Successive substitutions in a two-helix minibinder against chemosensory protein 20

The surface covered by the binder lies on chemosensory protein 20 from Nezara viridula, and it is formed mainly by two helical stretches together with loop residues beside them. It is a mixed surface: nonpolar side chains sit among glutamines and charged groups of both signs. Every structure and every outcome described here comes from computation, not from measurement, so each effect on binding is a prediction.

Target sequence: MKFASALVVLAAFAAADAQSSFKLDGHEIQQVLADDNLYHQYFNCVMDKGKCTPDGQDLKDHIPDHLNGGCANCTPERKERAKTLVRFMVTKKNHDFEEFEKKYDPKHMMRKQYGQ
Starting design, 69 residues: NIKELEEDIKFIKEITRLLSLLLKIINKFEKAKEEGDEDYDEDENKDQKEFLTESIIEQIIKAIEKKNQ

Backbone model:
Amino acid sequence: MKFASALVVLAAFAAADAQSSFKLDGHEIQQVLADDNLYHQYFNCVMDKGKCTPDGQDLKDHIPDHLNGGCANCTPERKERAKTLVRFMVTKKNHDFEEFEKKYDPKHMMRKQYGQ
Amino acid sequence: NIKELEEDIKFIKEITRLLSLLLKIINKFEKAKEEGDEDYDEDENKDQKEFLTESIIEQIIKAIEKKNQ
Repeated sequence: MKFASALVVLAAFAAADAQSSFKLDGHEIQQVLADDNLYHQYFNCVMDKGKCTPDGQDLKDHIPDHLNGGCANCTPERKERAKTLVRFMVTKKNHDFEEFEKKYDPKHMMRKQYGQ
Repeated sequence: NIKELEEDIKFIKEITRLLSLLLKIINKFEKAKEEGDEDYDEDENKDQKEFLTESIIEQIIKAIEKKNQ
């Protein structure tokens, strides 16, 4: 009985840490954006120009959710990650964001939804 | 109760993570400025530093607001 309780507490700590949607493959999103090489690895994954890590693939797979209904079924954390990524790209990587829009979002819906 | 304690621990972990991240980002940009990289653009670095630090601060504020609800 006592050992089962300790295992539940330990599992809760691990689960809480694993639930963060603000990370990409163990990196904080701000670390990824501050590192031009990491940024380009994810951008190239999304643009079908490079390999996708598991979280890179997850970003790519959720693009339609943001385009169709503003990611209404997404967690608040996933929405905040998308907002941070879009705001960064619009302000600091605008050429890359325009390429993304040509491929995925020609009506600029993510720019309108998250760019503010 | 145990549920309330779990929520407090989760909140402390989140704030600690965000503060540590904030320091890492600040130190990264301070190191780049100090080293004087030949491609260093002081205005570009300042803009990126401000964007990223403000993003982290927004997350801290939201975590505090969520905790107070």

On the target, one stretch contributes Glu28, Gln30, Gln31, Leu33, Ala34 and Asp35, and the other contributes Lys83, Thr84, Arg87, Phe88, Thr91, Lys92 and Lys93. The binder meets them with two helices. In the starting design, helix 1 places Arg17, Leu21, Ile25, Lys28 and Phe29 along the first stretch. Helix 2 places Phe51 on target Arg87 and Phe88, sets Leu52, Ser55 and Ile56 against the first stretch, with Leu52 also reaching Phe88, and pairs Asp47 and Glu58 with target Lys92 and Arg87. The starting design is the first template; a mutant replaces it only when it is predicted to be better.

(1) The first mutant carries D47E in helix 2, and it scores level with the template, which is retained. Asp47 forms a salt bridge with target Lys92. Glu47 keeps that salt bridge and also rests against the lysine, while the neighbouring binder residue Gln48 gains a contact with target Phe88. Both side chains are acidic, which probably explains why the exchange is neutral.

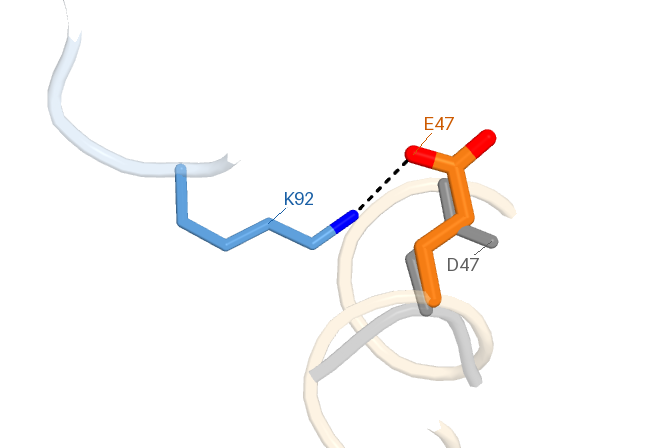
Close-up of D47E with target Lys92; the old side chain is gray, the new one orange and the target residue blue. Throughout, dashed lines are the polar contacts of just the one model drawn; the description keeps to bonds found in a majority of the models.

(2) R17I, in helix 1, is inferior to the template by the score and is not carried forward. Arg17 forms a salt bridge with target Glu28. The model finds no reliable placement for the mutant, so no replacement contact can be described. Isoleucine has no charge to offer an acidic partner, and this is the likely reason for the loss.

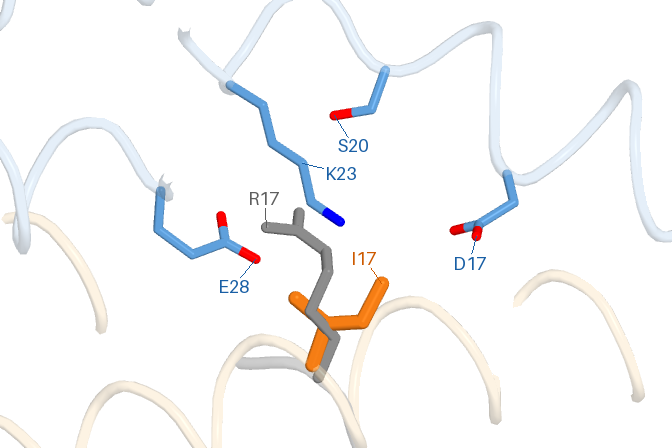
R17I laid onto the earlier design's pose, with target Asp17, Ser20, Lys23 and Glu28.

(3) With L52T, in the middle of helix 2, the mutant is a poorer predicted binder, and the template stands. Leu52 nestles among target Gln30, Leu33, Ala34 and Phe88, touching both helical stretches at once. Threonine is smaller and more polar, so it presumably fills this largely nonpolar site less well. The mutant's own pose is too uncertain to show what remains.

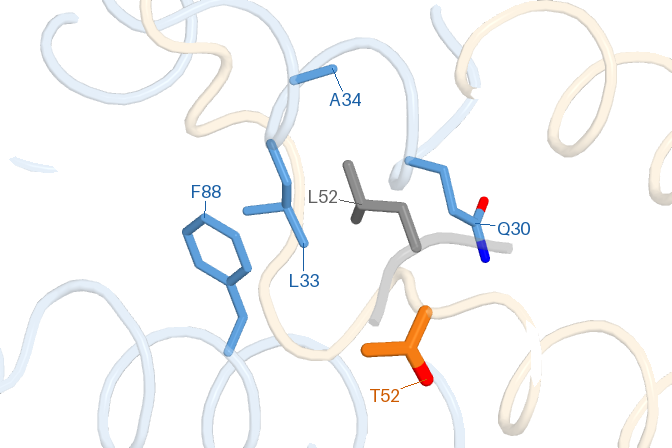
L52T laid onto the earlier design's pose, with target Gln30, Leu33, Ala34 and Phe88.

(4) S55F, one helical turn further on, comes out behind in the prediction and is set aside. Ser55 is small and hydrogen-bonds to target Gln30. Phenylalanine is much bulkier and its side chain cannot form such a bond, which may account for the result. No dependable arrangement of the mutant is available to test that reading.

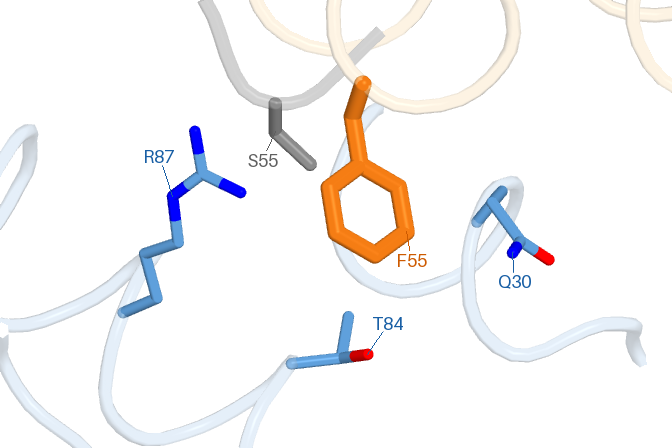
Close-up of S55F with target Gln30, Thr84 and Arg87.

(5) Q59K, near the edge of the helix 2 contact surface, scores below the template, which remains in place. Gln59 lies against target Phe22, an aromatic residue. The substitution exchanges a neutral side chain for a positively charged one, and the cost of burying that charge may contribute. The evidence is thin, however, since the mutant is not placed with confidence.

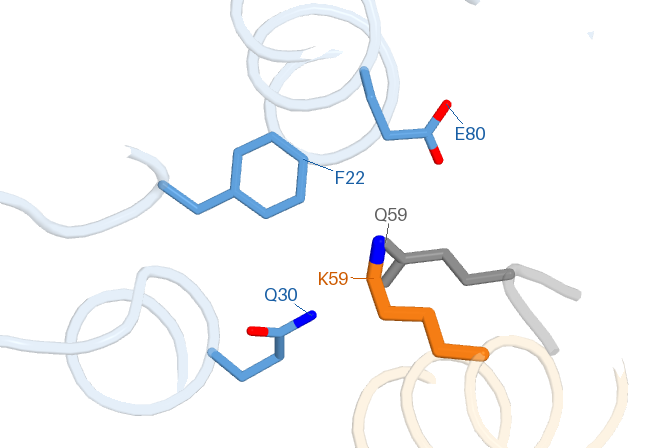
Close-up of Q59K with target Phe22, Gln30 and Glu80.

(6) L52E returns to the position of the third mutant, and it too is inferior by the score; Leu52 stays. The contacts at stake are the same: target Gln30, Leu33, Ala34 and Phe88. Glutamate is longer than threonine but carries a negative charge, which a mostly nonpolar site is expected to accommodate poorly. Again the model gives no trustworthy new pose.

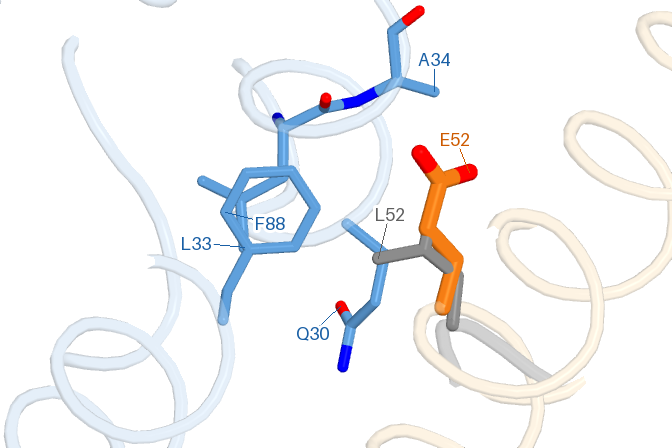
L52E laid onto the earlier design's pose, with target Gln30, Leu33, Ala34 and Phe88.

(7) I25K, in helix 1, makes a poorer predicted binder, so the template is unchanged. Ile25 packs against target Gln30 and Gln31, both neutral. Lysine introduces a positive charge for which neither glutamine supplies an opposite one, and it gives up the compact nonpolar shape of isoleucine. That is a plausible cause, although the mutant's contacts cannot be read.

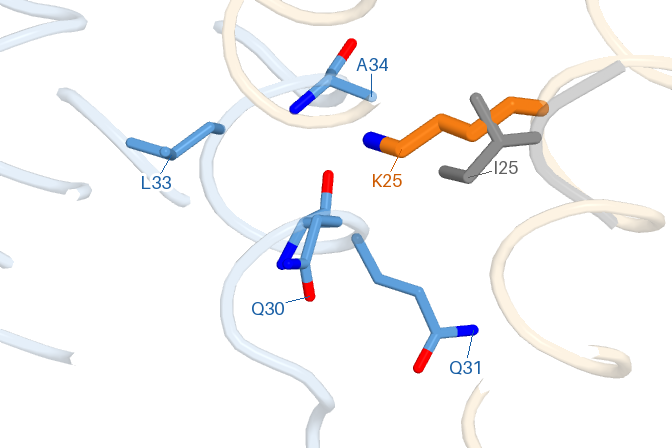
I25K laid onto the earlier design's pose, with target Gln30, Gln31, Leu33 and Ala34.

(8) L21Y, one turn before Ile25, falls behind the template in the prediction and is dropped. Leu21 touches target Glu28, Gln30 and Gln31. Tyrosine is larger, aromatic and carries a hydroxyl group, so the space that suits leucine may not admit it. Without a confident pose, this remains an inference from size.

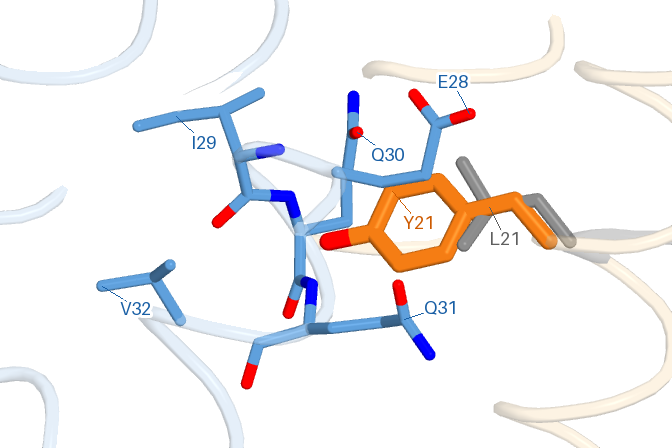
L21Y laid onto the earlier design's pose, with target Glu28, Ile29, Gln30, Gln31 and Val32.

(9) E6L, near the start of helix 1, is superior to the template by the score and becomes the new template. Glu6 has no steady contact with the target, whereas Leu6 packs against target Val8. A nonpolar side chain meeting another is a reasonable explanation. Some caution is due, because Val8 lies in a hydrophobic N-terminal stretch resembling a secretion signal, which is normally cut from the mature protein.

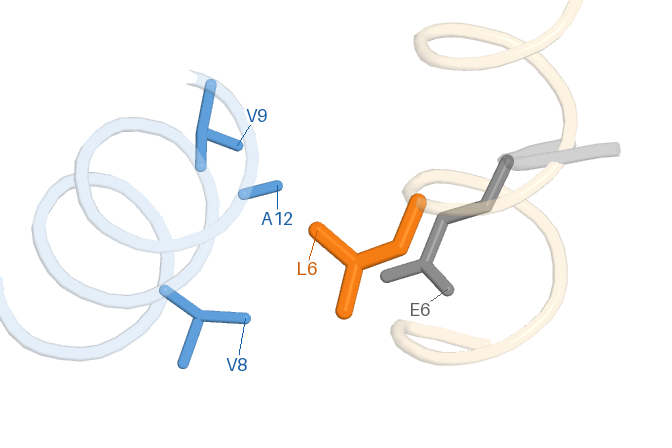
Close-up of E6L with target Val8, Val9 and Ala12.

(10) R17K, made on the template that now carries Leu6, scores below it and is rejected. Arg17 both packs against target Glu28 and forms a salt bridge with it. Lysine preserves the positive charge, so charge alone cannot explain the drop. Arginine's larger charged group may hold the glutamate better, but the mutant has no reliable pose in which to check this.

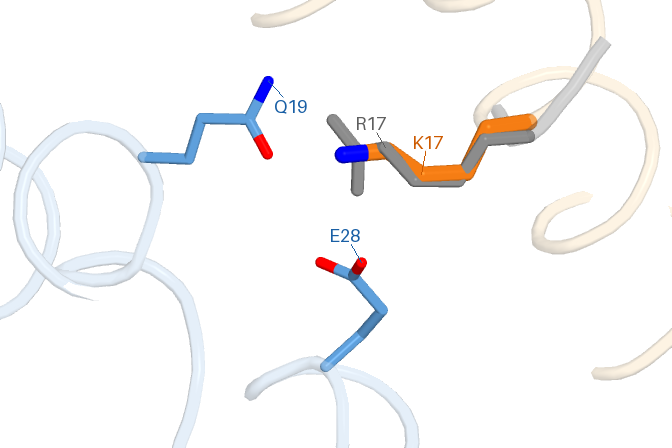
Close-up of R17K with target Gln19 and Glu28.

(11) K67R, close to the end of helix 2, is matched with the template by the score, and the template is kept. Neither Lys67 nor Arg67 has a steady contact with the target, and both are positively charged. Elsewhere, binder Leu21 gains target Gln30, Glu58 pairs with target Arg87, and Lys62 comes near the like-charged target Lys83, while Gln48 loses target Lys92. These shifts bring no net change in the prediction.

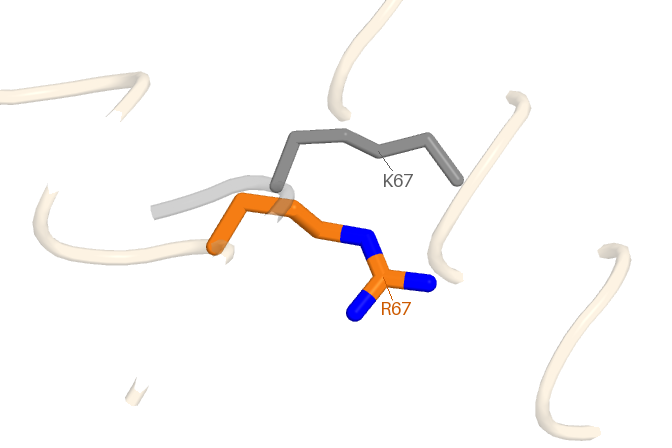
Close-up of K67R, with no target residue close enough to be drawn.

(12) L5Y, beside the substituted position 6, neither gains nor loses appreciably in the prediction, and Leu5 is retained. Leucine and tyrosine alike lack a steady contact with the target here. A change of size and polarity at a position that does not engage the partner would be expected to matter little.

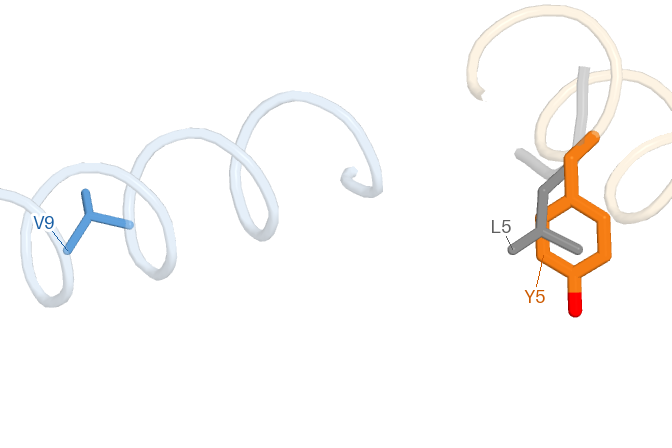
Close-up of L5Y with target Val9.

(13) S55N, at the position where phenylalanine was tried earlier, comes out ahead of the template and replaces it. The hydrogen bond to target Gln30 is present with Ser55 and with Asn55 alike. Asparagine is polar, like serine, but somewhat larger, and may fill the space beside the glutamine better. The contact between binder Gln59 and target Phe22 disappears, evidently without cancelling the predicted gain.

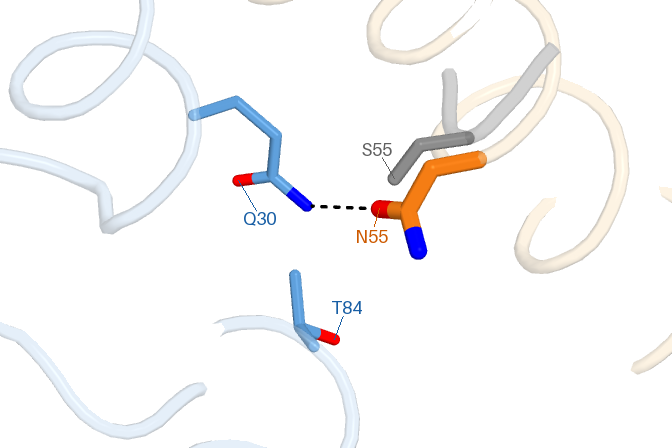
Close-up of S55N with target Gln30 and Thr84.

(14) K24L, in helix 1, scores about the same as the template, and Lys24 stays. The lysine makes only a marginal contact with target Gln31; Leu24 packs against that residue more fully. The extra contact brings no predicted advantage, perhaps because a neutral, polar glutamine offers little to a nonpolar side chain at this spot.

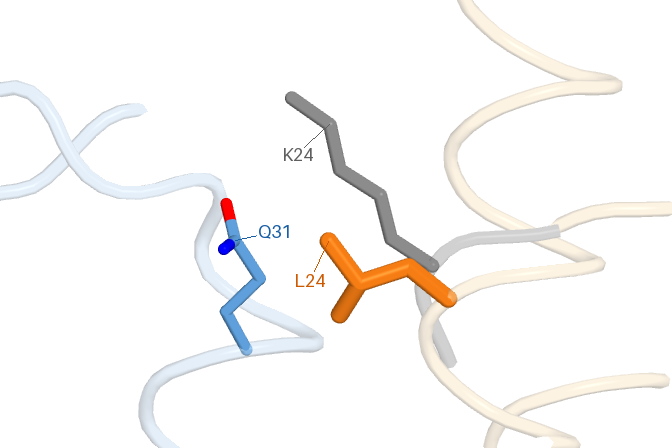
Close-up of K24L with target Gln31.

(15) L52D, a third substitution at this position, is far inferior by the score, and the template survives. Leu52 still occupies its place among target Gln30, Leu33, Ala34 and Phe88. Aspartate is both shorter than leucine and negatively charged, so it probably loses the nonpolar contact and pays for a poorly placed charge. The mutant yields no confident arrangement.

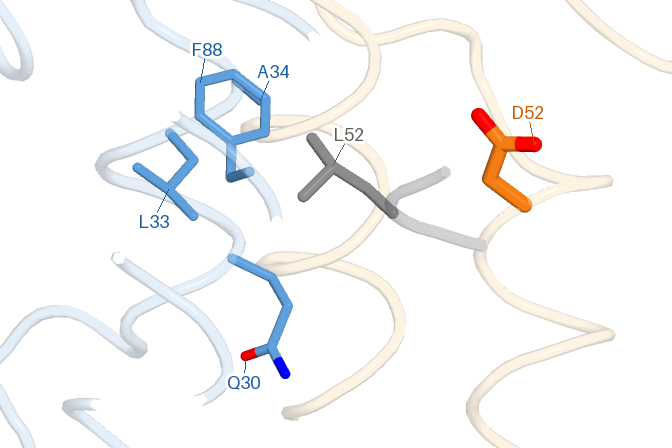
L52D laid onto the earlier design's pose, with target Gln30, Leu33, Ala34 and Phe88.

(16) K28R, towards the end of the helix 1 contact surface, is on a par with the template and is not adopted. Lys28 packs against target Ala34 and Asp35 and forms a salt bridge with the aspartate. Arg28 keeps the salt bridge and the contact with Asp35 but no longer packs against Ala34. The shared positive charge is the likely reason that little changes.

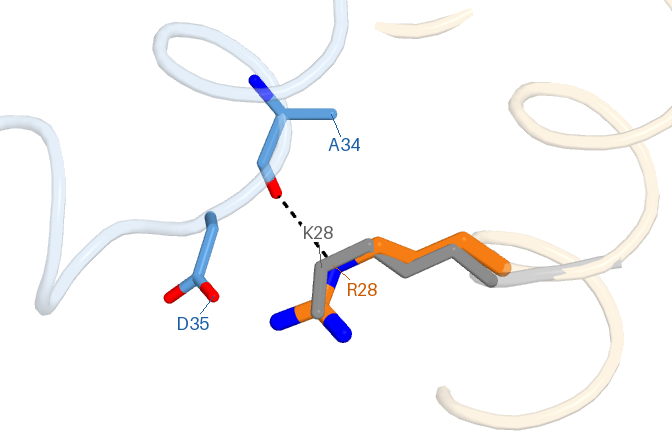
Close-up of K28R with target Ala34 and Asp35.

(17) Q48I, at the start of the helix 2 contact surface, is a far better predicted binder and becomes the template. Gln48 and Ile48 touch the same two target residues, Phe88 and Lys92, so the list of contacts does not itself account for the gain. The nature of the side chain may: isoleucine is nonpolar and should suit the aromatic Phe88 better than a polar glutamine does.

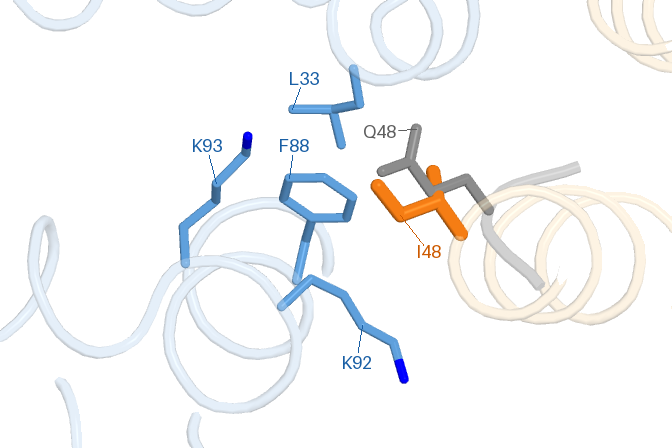
Close-up of Q48I with target Leu33, Phe88, Lys92 and Lys93.

(18) I56Q, next to Asn55 in helix 2, falls far below the template, so Ile56 is kept. Isoleucine packs against target Gln30. Glutamine is polar and lacks the branched nonpolar shape, and losing that packing is the probable cause. No reliable pose exists for the mutant, so whether it could pair with Gln30 in some other way is unknown.

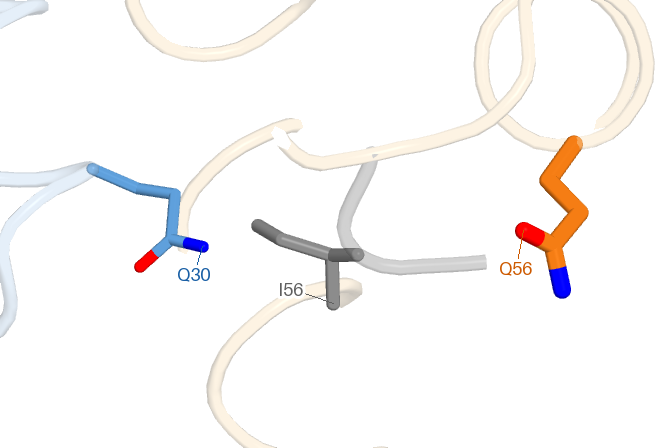
I56Q laid onto the earlier design's pose, with target Gln30.

The best design overall is therefore the last template, which combines E6L, S55N and Q48I and is predicted to bind far better than the starting design.

Final design: NIKELLEDIKFIKEITRLLSLLLKIINKFEKAKEEGDEDYDEDENKDIKEFLTENIIEQIIKAIEKKNQ

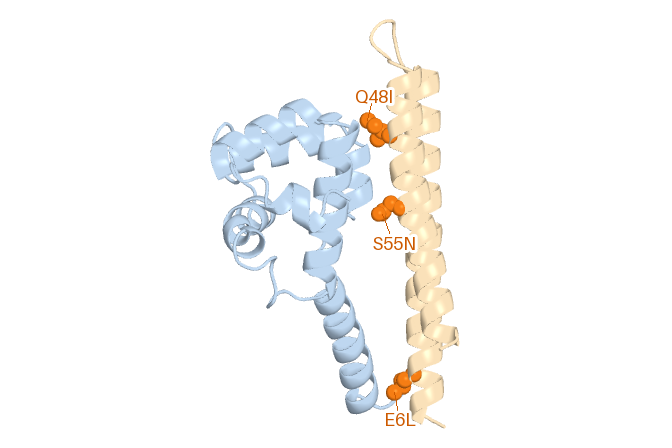
The whole final complex, with the target pale blue, the binder pale orange and the side chains that differ from the start shown as orange spheres.

Taken together, the predictions favor a binder that presents a nonpolar core to this target and places its charges around it. In helix 2, position 52 calls for leucine against target Gln30, Leu33 and Ala34: threonine, glutamate and aspartate all score lower. Position 56 favors isoleucine over glutamine, and position 48 favors isoleucine over glutamine beside target Phe88 and Lys92. In helix 1, leucine at 21 and isoleucine at 25 are preferred to the tyrosine and lysine tried there, so extra bulk and unpaired charge are both best avoided.

Polar positions are more particular. Position 55 wants a modest side chain able to hydrogen-bond to target Gln30; asparagine is favored over serine, and phenylalanine is disfavored. Position 17 favors arginine facing target Glu28, since neither isoleucine nor lysine matches it. An acid at 47, facing target Lys92, and a base at 28, facing target Asp35, seem sufficient, as aspartate and glutamate score alike at the first and lysine and arginine at the second.

Other lessons are weaker. Lysine is disfavored at 59, yet the contact of Gln59 with target Phe22 is absent from the final model, so its role is unclear. Leucine at 6 is favored over glutamate, but its contact with target Val8 is also missing from the final interface, and the benefit may not carry over to a target without that N-terminal stretch. Positions 5, 24 and 67 tolerate the substitutions tried and offer little leverage. Phe29 and Phe51 pack against the target throughout the template's history but are never varied, so their importance remains untested.